Notes on a nanobody against a Georgenia glutaredoxin

The target is a glutaredoxin from Georgenia, possibly one domain of a longer protein: MSTSPARVTVVTAPGCPFYAGVVNTLDKLAERHDLTVIEVLAQTPEGMVLVDEFRPAMMPLVLVDGVYFSEGVLPAERLEQRLAETRSA
The starting binder is a nanobody of 119 residues: QVQLVESGGGLVQAGGSLRLSCGASGTIINIVRLGWYRQASGKQRELVASIYRDGNTEYADSVKGRFTISRDNAKNTVYLQMNSLKPEDTAVYYCKATIRRGNERLYYWGQGTQVTVSS

Predicted structure:
Amino acid sequence: MSTSPARVTVVTAPGCPFYAGVVNTLDKLAERHDLTVIEVLAQTPEGMVLVDEFRPAMMPLVLVDGVYFSEGVLPAERLEQRLAETRSA
Amino acid sequence: QVQLVESGGGLVQAGGSLRLSCGASGTIINIVRLGWYRQASGKQRELVASIYRDGNTEYADSVKGRFTISRDNAKNTVYLQMNSLKPEDTAVYYCKATIRRGNERLYYWGQGTQVTVSS
């Protein structure tokens, strides 16, 4: 394997209205980019650490390779640009 | 790992029908979405149809009423029934699986099967 996929972490709560849209966007981006999606519930120990660190005002919280990216609605075009800039093969 | 194998492509006359199959094999897997995509020469790959584990389906507008997606969960197999085929449906058809492994979503593609619709 010559490169590792981008790790996109999605921290969410049950019933979050933006969750489905975020996941659908990521599934679509995976058609053109090498990525893995890690889903974390905010009430788990792992999720609570992330919420405490990043203090999002909205769910879902989205991280790319551990770095804050967005919260709430996922800005698909901005993420795609970020993925293209940080991945070389 | 997971492997997807498409079958059922071929040459067919306009107005005809084909049924594509995609079998998933490998480690016991939790498939949350199975889909068919197509890529015509010189064009970007586009979604044709997808089906979720709960049975909900999506279709591209260009195929609604003509194509039907279905799955057999016991066999980890997805089907695309293509009726009333048009030359514009000519493309390589790809199967894609979205699976969950633990807390990860992973994406797998098949190798593609050619569908050619002659006028």
């Amino acid at each position: 394997m010559s490169t590792s996929p981008a790790r996109v972490t999605v921290v969410t709560a049950p019933g979050c209205p933006f969750y489905a849209g975020v996941v659908n966007t990521l599934d679509k981006l995976a058609e053109r980019h090498d990525l893995t999606v890690i889903e974390v519930l905010a009430q788990t120990p792992e999720g609570m650490v992330l919420v405490d660190e990043f203090r999002p005002a909205m769910m879902p919280l989205v991280l790319v390779d551990g770095v804050y990216f967005s919260e709430g609605v996922l800005p698909a075009e901005r993420l795609e640009q970020r993925l293209a800039e940080t991945r070389s093969a | 790992q997971v492997q997807l194998v498409e079958s059922g492509g071929g040459l067919v006359q306009a107005g005809g029908s084909l049924r594509l199959s995609c079998g998933a094999s490998g480690t016991i897997i939790n498939i949350v979405r199975l889909g068919w995509y197509r890529q015509a020469s010189g064009k970007q790959r586009e979604l044709v149809a997808s089906i979720y584990r709960d049975g909900n389906t999506e279709y591209a507008d260009s195929v609604k009423g003509r194509f039907t997606i279905s799955r057999d969960n016991a066999k980890n197999t997805v089907y695309l029934q293509m009726n009333s085929l048009k030359p514009e449906d000519t493309a390589v058809y790809y199967c894609k699986a979205t699976i969950r492994r633990g807390n990860e979503r992973l994406y797998y593609w098949g190798q593609g099967t050619q569908v050619t619709v002659s006028s």

Glutaredoxins are small redox proteins that work on thiols and disulfides. Nothing here has been measured at the bench: structures and binding effects alike are computed. Both chains are numbered sequentially as shown, not by an antibody scheme.

The site on the target combines helix residues (Tyr19, Val23, Leu26, Asp27, Ala30, Glu31) with strand residues (Arg7 and Leu35 through Glu39). It offers a greasy patch, chiefly Val23, Ala30, Leu35 and Val37, ringed by the acids Asp27, Glu31 and Glu39. The starting binder meets it mostly with CDR3. Its Tyr107 sits over the patch, its Arg105 and Arg100 face the acids, and its Asn103 and Arg105 pair backbone to backbone with the target's Glu39 and Val37. From CDR1, Arg33 forms a salt bridge with Asp27, while the framework residues Tyr37 and Trp109 rest against Glu31.

The first edit is Tyr107→Val, in CDR3. The tyrosine hydrogen-bonds to the target's Asp27 and lies against Asp27, Ala30, Leu35 and Val37. Note on Tyr107→Val: predicted binding goes down, by a large margin, and the starting binder remains the working design. The valine has no reliably modelled position, so its contacts are unknown. A likely reason is that valine is greasy but small, and has no hydroxyl to offer Asp27.

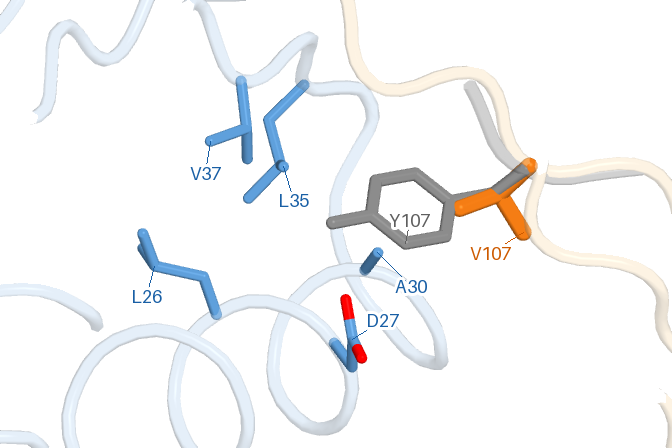
Close-up of Tyr107→Val, laid onto the earlier design's pose, with the old side chain gray, the new one orange and the target's Leu26, Asp27, Ala30, Leu35 and Val37 blue. Throughout, dashed lines are the polar contacts of just the one model drawn; the text follows the consensus of the predictions, so the two can differ.

The next design makes two CDR3 edits, Thr98→Gly and Tyr107→Trp. Thr98 has only a marginal contact with the target's Asp27; Tyr107 holds the contacts just described. The pair in the binder: likely a much poorer binder than the working design, which stays unchanged. Neither new side chain can be placed with confidence. Tryptophan keeps an aromatic surface but is larger and lacks the tyrosine hydroxyl, which may be part of the trouble; glycine's share cannot be separated.

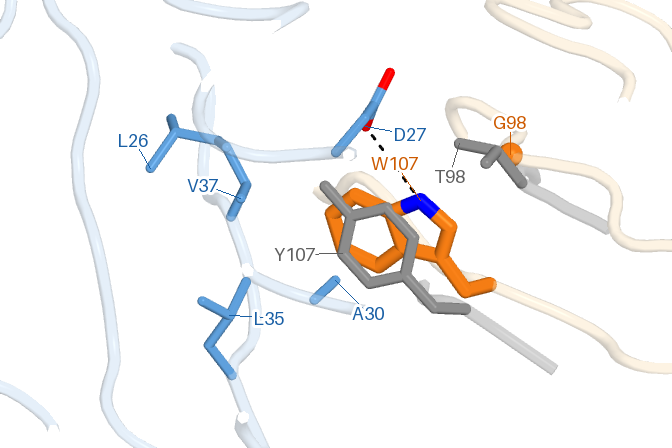
Close-up of Tyr107→Trp and Thr98→Gly, with the target's Leu26, Asp27, Ala30, Leu35 and Val37.

Thr98→Ser takes the CDR3 threonine beside the target's Asp27 and trims it by one methyl group, keeping the hydroxyl. Introduced into the working design, Thr98→Ser is predicted to produce a loss in binding to the target, a clear one though not among the largest. The edit is dropped. The model does not settle where the serine goes. Since the hydroxyl is retained, the missing methyl is the simplest suspect.

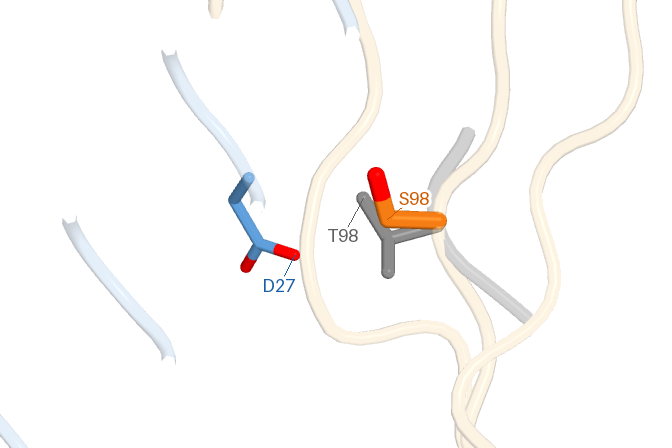
Close-up of Thr98→Ser beside the target's Asp27.

Two edits come together here: Tyr52→Thr in CDR2 and Tyr107→Asn in CDR3. Tyr52 only grazes the target's Asn24, whereas Tyr107 covers the greasy patch and hydrogen-bonds to Asp27. In terms of binding the target, the pair presumably makes the binder far inferior to the working design, which is kept. No trustworthy contacts can be given for either new residue. Asparagine is polar and has no ring, a poor match for Ala30, Leu35 and Val37, but the design does not isolate its effect from that of Thr52.

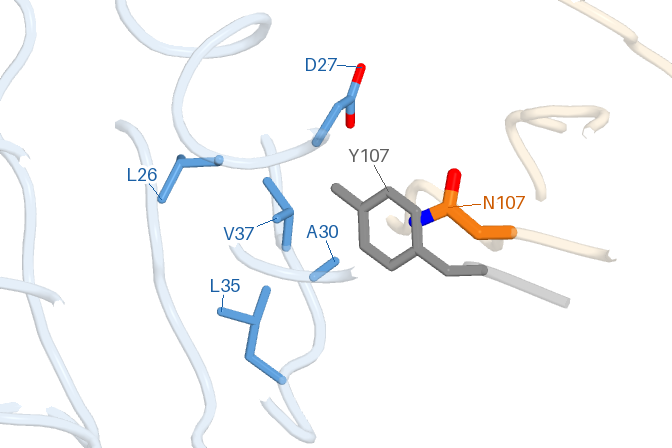
Close-up of Tyr107→Asn, with the target's Leu26, Asp27, Ala30, Leu35 and Val37.

Asn103→Tyr changes a CDR3 residue whose backbone pairs with the backbone of the target's Glu39. Summary for Asn103→Tyr: a predicted setback of ordinary size, and the asparagine stays. The tyrosine's position is unresolved in the model. The backbone pairing does not depend directly on the side chain, so the cause is unclear; the much greater bulk of tyrosine may disturb the fit there.

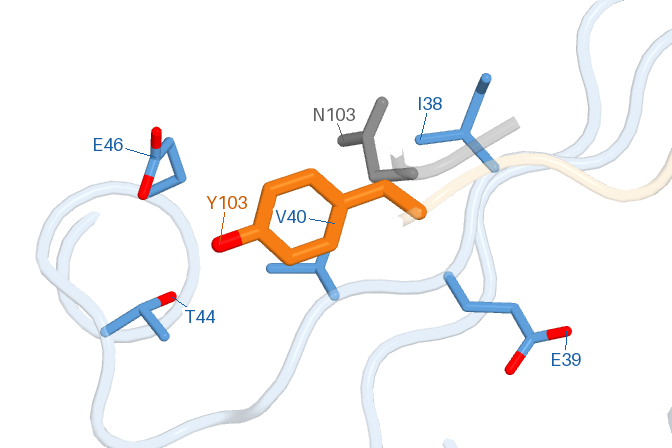
Close-up of Asn103→Tyr, with the target's Ile38, Glu39, Val40, Thr44 and Glu46.

Tyr107→His returns to the central CDR3 tyrosine, with its hydrogen bond to the target's Asp27 and its packing on Asp27, Ala30, Leu35 and Val37. Note on Tyr107→His: predicted binding drops sharply, and the edit is not kept. The histidine has no dependable placement. It is aromatic, but its ring is smaller and more polar than tyrosine's, and so probably covers the greasy patch less well.

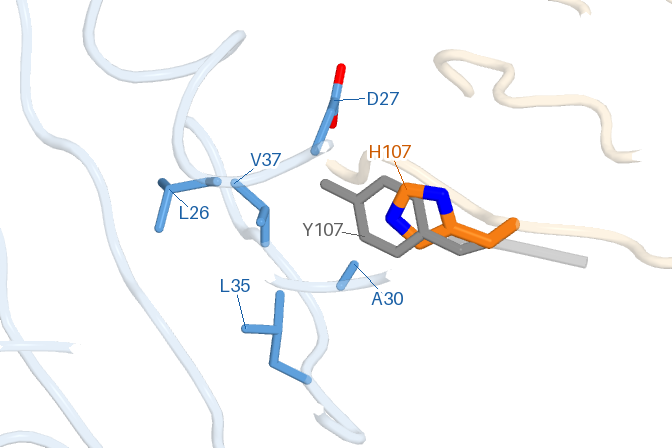
Close-up of Tyr107→His, with the target's Leu26, Asp27, Ala30, Leu35 and Val37.

Tyr107→Leu puts a purely greasy side chain in the same place, where the tyrosine both packs and hydrogen-bonds to Asp27. Leu107 in the binder: likely a far poorer binder than the working design, which again carries on unchanged. Its contacts cannot be read from the model. Leucine suits a greasy surface in principle, so the loss of the ring and its hydroxyl is the probable cost.

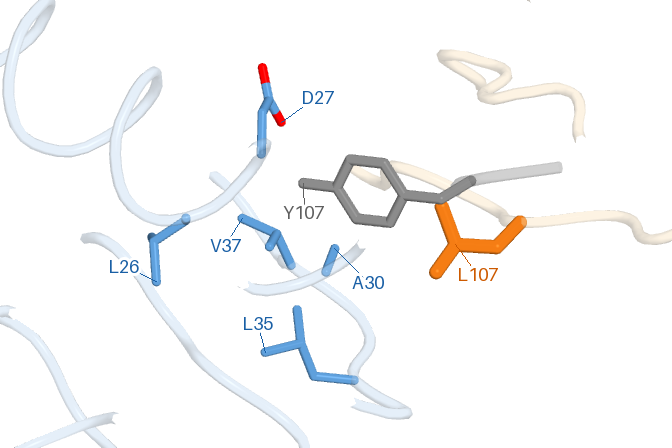
Close-up of Tyr107→Leu, with the target's Leu26, Asp27, Ala30, Leu35 and Val37.

Lys96→Arg swaps one positive CDR3 side chain for another. The lysine hydrogen-bonds to the backbone of the target's Asp27. Introduced into the working design, Lys96→Arg is predicted to produce a gain in binding to the target, and the new working design carries Arg96. The arginine makes the same listed hydrogen bond, so the contacts alone do not explain the gain. Arginine can form more hydrogen bonds than lysine, which may help next to so many acids.

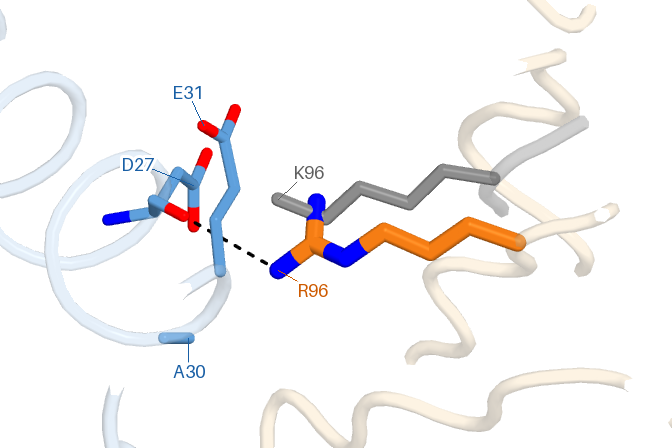
Close-up of Lys96→Arg, with the target's Asp27, Ala30 and Glu31.

Two CDR3 arginines change at once: Arg100→Ile and Arg105→Ile. Arg100 forms a salt bridge with the target's Glu39. Arg105 forms salt bridges with Asp27 and Glu39, packs on Val23, Val37 and Glu39, and pairs through its backbone with Val37. In terms of binding the target, the double edit presumably makes the binder much inferior to the working design, so both arginines remain. The isoleucines cannot be placed confidently. Removing two positive charges that face acids is a plausible reason, though the loss cannot be divided between them.

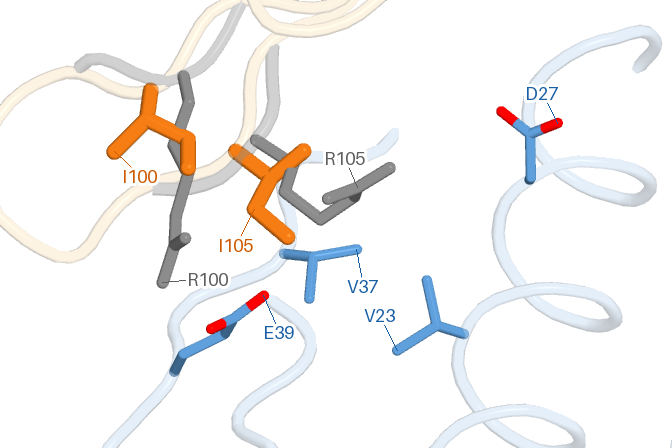
Close-up of Arg105→Ile and Arg100→Ile, with the target's Val23, Asp27, Val37 and Glu39.

Arg105→His and Tyr107→Asn are made together. The arginine's salt bridges and packing are as just described, and the tyrosine still sits on the greasy patch with its hydrogen bond to Asp27. Summary for the pair: a large predicted setback, with nothing carried forward. Neither replacement has a settled pose. Histidine is shorter than arginine and often uncharged, and asparagine has no ring, so both positions may contribute.

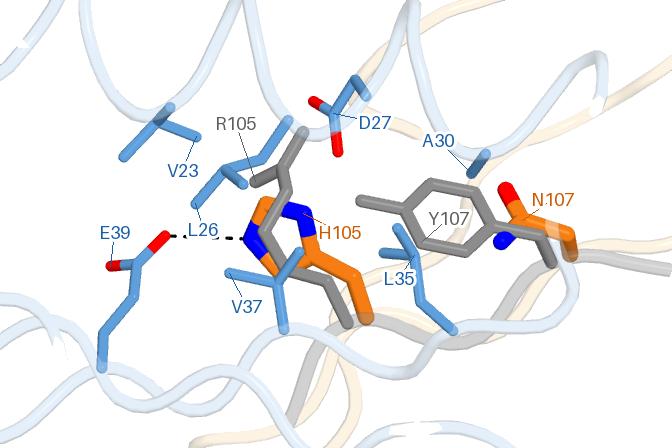
Close-up of Arg105→His and Tyr107→Asn, with the target's Val23, Leu26, Asp27, Ala30, Leu35, Val37 and Glu39.

Thr98→Val exchanges the CDR3 threonine's hydroxyl for a methyl, at nearly the same size. In the working design the threonine has no lasting contact with the target. Note on Thr98→Val: predicted binding goes up, and Val98 joins Arg96 in the working design. The valine now packs on the target's Asp27, and Arg96 gains a salt bridge with Glu31. Against that, the model loses the hydrogen bond from Asn103's side chain to Glu39's backbone, a salt bridge from Glu104 to Arg7, and the packing of Leu106 on Thr36. With serine poorer here, the branched bulk seems to matter more than the hydroxyl.

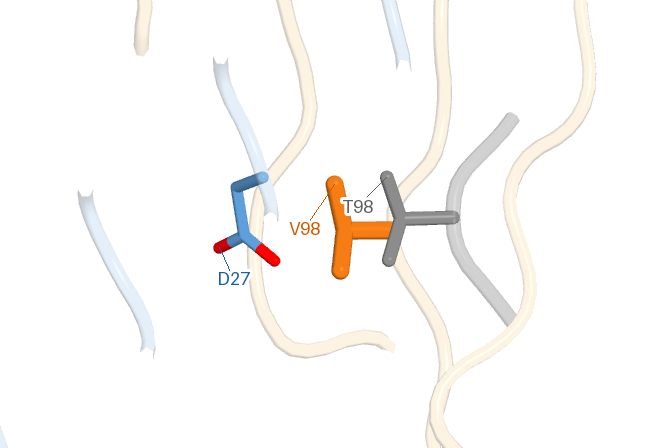
Close-up of Thr98→Val beside the target's Asp27.

Tyr107→Met tries a long, flexible, greasy side chain in place of the tyrosine that packs on Asp27, Ala30, Leu35 and Val37 and hydrogen-bonds to Asp27. Met107 in the binder: likely a far poorer binder than the working design, and the tyrosine is retained. The methionine has no clear position. It has length and grease but neither ring nor hydroxyl, which fits the modelled loss.

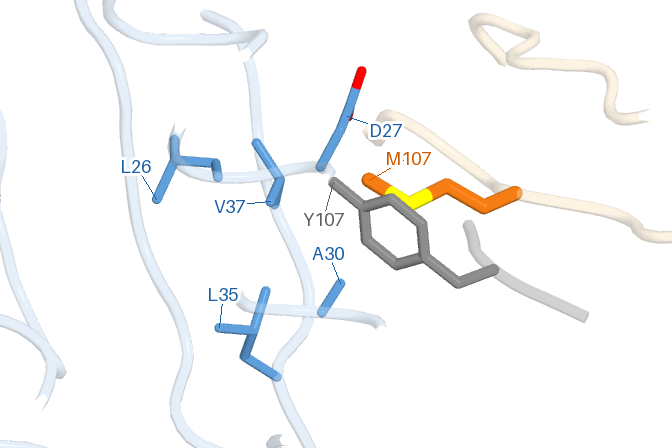
Close-up of Tyr107→Met, with the target's Leu26, Asp27, Ala30, Leu35 and Val37.

Thr57→Ile lies in CDR2, where the threonine has no lasting contact with the target. Introduced into the working design, Thr57→Ile is predicted to produce no real net change in binding to the target, and it is not carried forward. The isoleucine makes no lasting contact either, which agrees with the flat result.

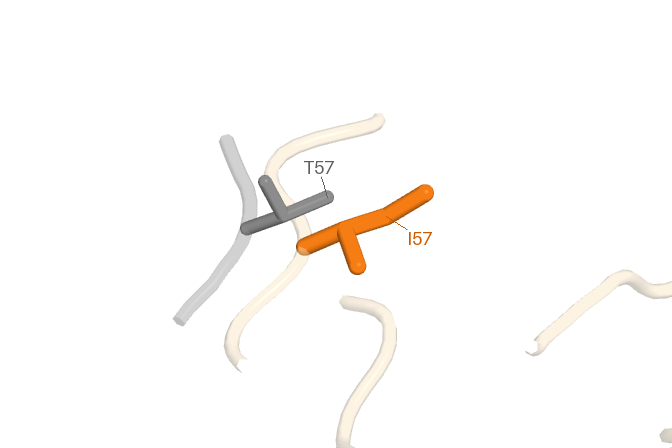
Close-up of Thr57→Ile, with no target residue near enough to be drawn.

This design pairs Asn56→Pro in CDR2 with Arg100→Trp in CDR3. Asn56 has no lasting contact with the target, while Arg100 forms a salt bridge with Glu39. In terms of binding the target, the pair presumably makes the binder far superior to the working design, and both edits are kept. Trp100 packs on Glu39, and the side chain of Asn103 regains its hydrogen bond to Glu39's backbone, while Arg105 gives up its packing and salt bridge with Glu39. Pro56 touches nothing. The tryptophan's broad surface may repay the lost charge pairs, but the proline's part is unknown.

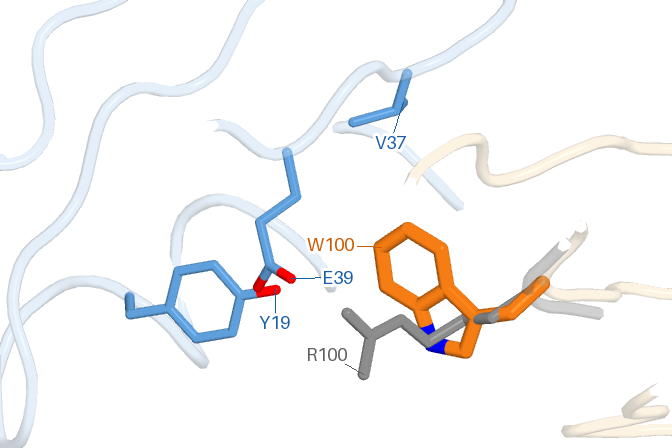
Close-up of Arg100→Trp, with the target's Tyr19, Val37 and Glu39.

Arg33→Tyr in CDR1 is combined with Arg101→Glu in CDR3. Arg33 now makes only a fleeting contact with the target's Asp27, and Arg101 has none to speak of. Summary for the pair: a neutral change, as predicted, and neither edit is adopted. Tyr33 and Glu101 make no lasting contacts, so there is little at the interface to shift the result.

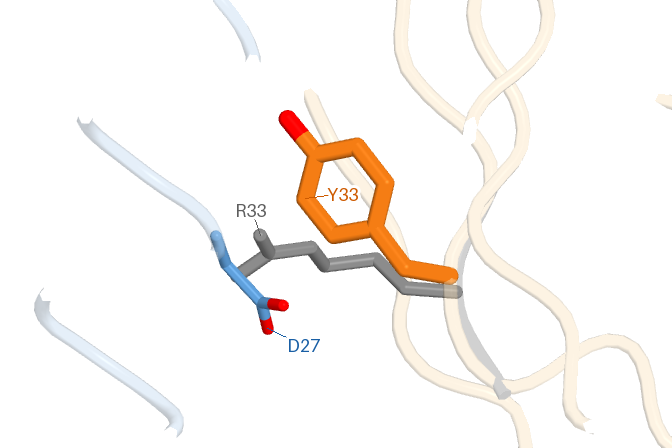
Close-up of Arg33→Tyr, with the target's Asp27.

Arg33→Tyr appears again, now with Tyr107→Ser. Arg33 has its weak contact with Asp27; Tyr107 has its hydrogen bond to Asp27 and its packing on the patch. Note on the pair: predicted binding falls steeply, and the working design stands. Tyr33 makes no lasting contact, and Ser107 just reaches the target's Ala30. Since Arg33→Tyr was part of a neutral pair, the loss more likely comes from the small serine uncovering the patch.

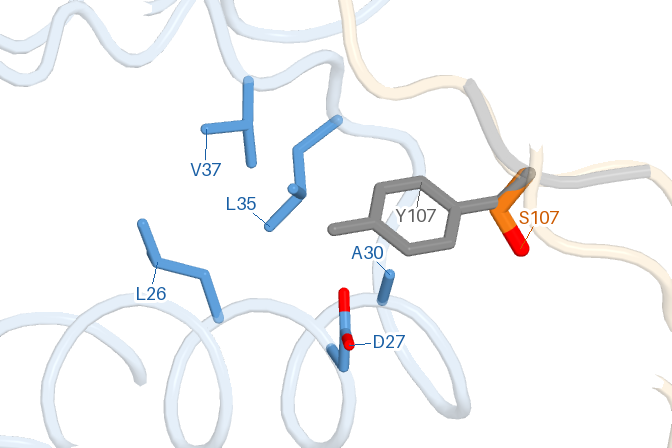
Close-up of Tyr107→Ser, with the target's Leu26, Asp27, Ala30, Leu35 and Val37.

Trp100→Glu and Arg105→Gly both fall in CDR3. Trp100 packs on the target's Glu39; Arg105 packs on Val23 and Val37, forms a salt bridge with Asp27 and pairs through its backbone with Val37. The pair in the binder: likely a far poorer binder than the working design, which is left as it was. The new residues have no trustworthy contacts. A negative charge near Glu39 and the loss of arginine's whole side chain are both unfavorable on paper, and the design does not separate them.

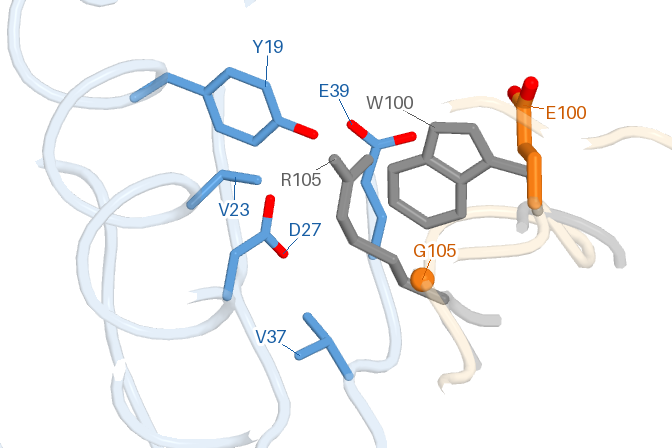
Close-up of Arg105→Gly and Trp100→Glu, laid onto the earlier design's pose, with the target's Tyr19, Val23, Asp27, Val37 and Glu39.

The best design overall is therefore the one carrying Asn56→Pro, Lys96→Arg, Thr98→Val and Arg100→Trp, predicted to bind far better than the starting nanobody: QVQLVESGGGLVQAGGSLRLSCGASGTIINIVRLGWYRQASGKQRELVASIYRDGPTEYADSVKGRFTISRDNAKNTVYLQMNSLKPEDTAVYYCRAVIWRGNERLYYWGQGTQVTVSS

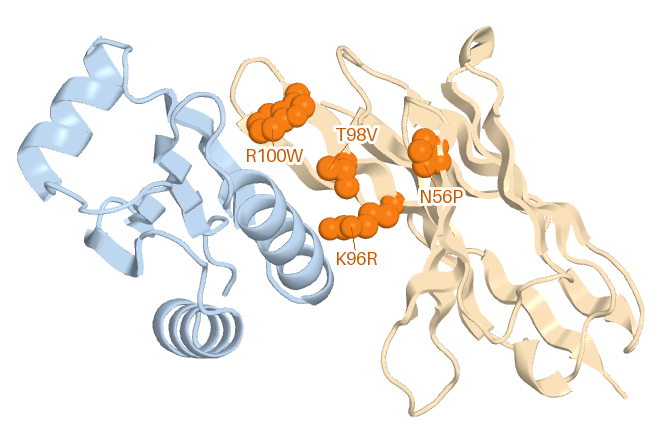
The whole final complex, with the target pale blue, the binder pale orange and the side chains that differ from the start shown as orange spheres.

What this target wants, as far as the predictions go, is a CDR3 that covers the greasy patch and answers the acids around it. Position 107 matters most clearly. The predictions favor tyrosine, which packs and hydrogen-bonds at once; valine, leucine, methionine and histidine each cost a great deal alone, and tryptophan, asparagine and serine fared as badly in company. Position 105 appears to want arginine, for Asp27 and for packing on Val23 and Val37, though its replacements were only tried alongside other edits. At 96, arginine is favored over lysine, with Asp27 and Glu31 in reach. At 98, a compact, branched, greasy valine is favored over threonine, and serine is worse. At 100, tryptophan against Glu39 looks promising, but it arrived with Pro56 and shares the credit; isoleucine and glutamate there belonged to losing pairs. At 103, asparagine is preferred to a bulky tyrosine. Position 57 looks tolerant, as do 33 and 101 when changed together. The things to avoid are shrinking or replacing Tyr107, stripping positive charge that faces the target's acids without something to make up for it, and putting negative charge next to Glu39.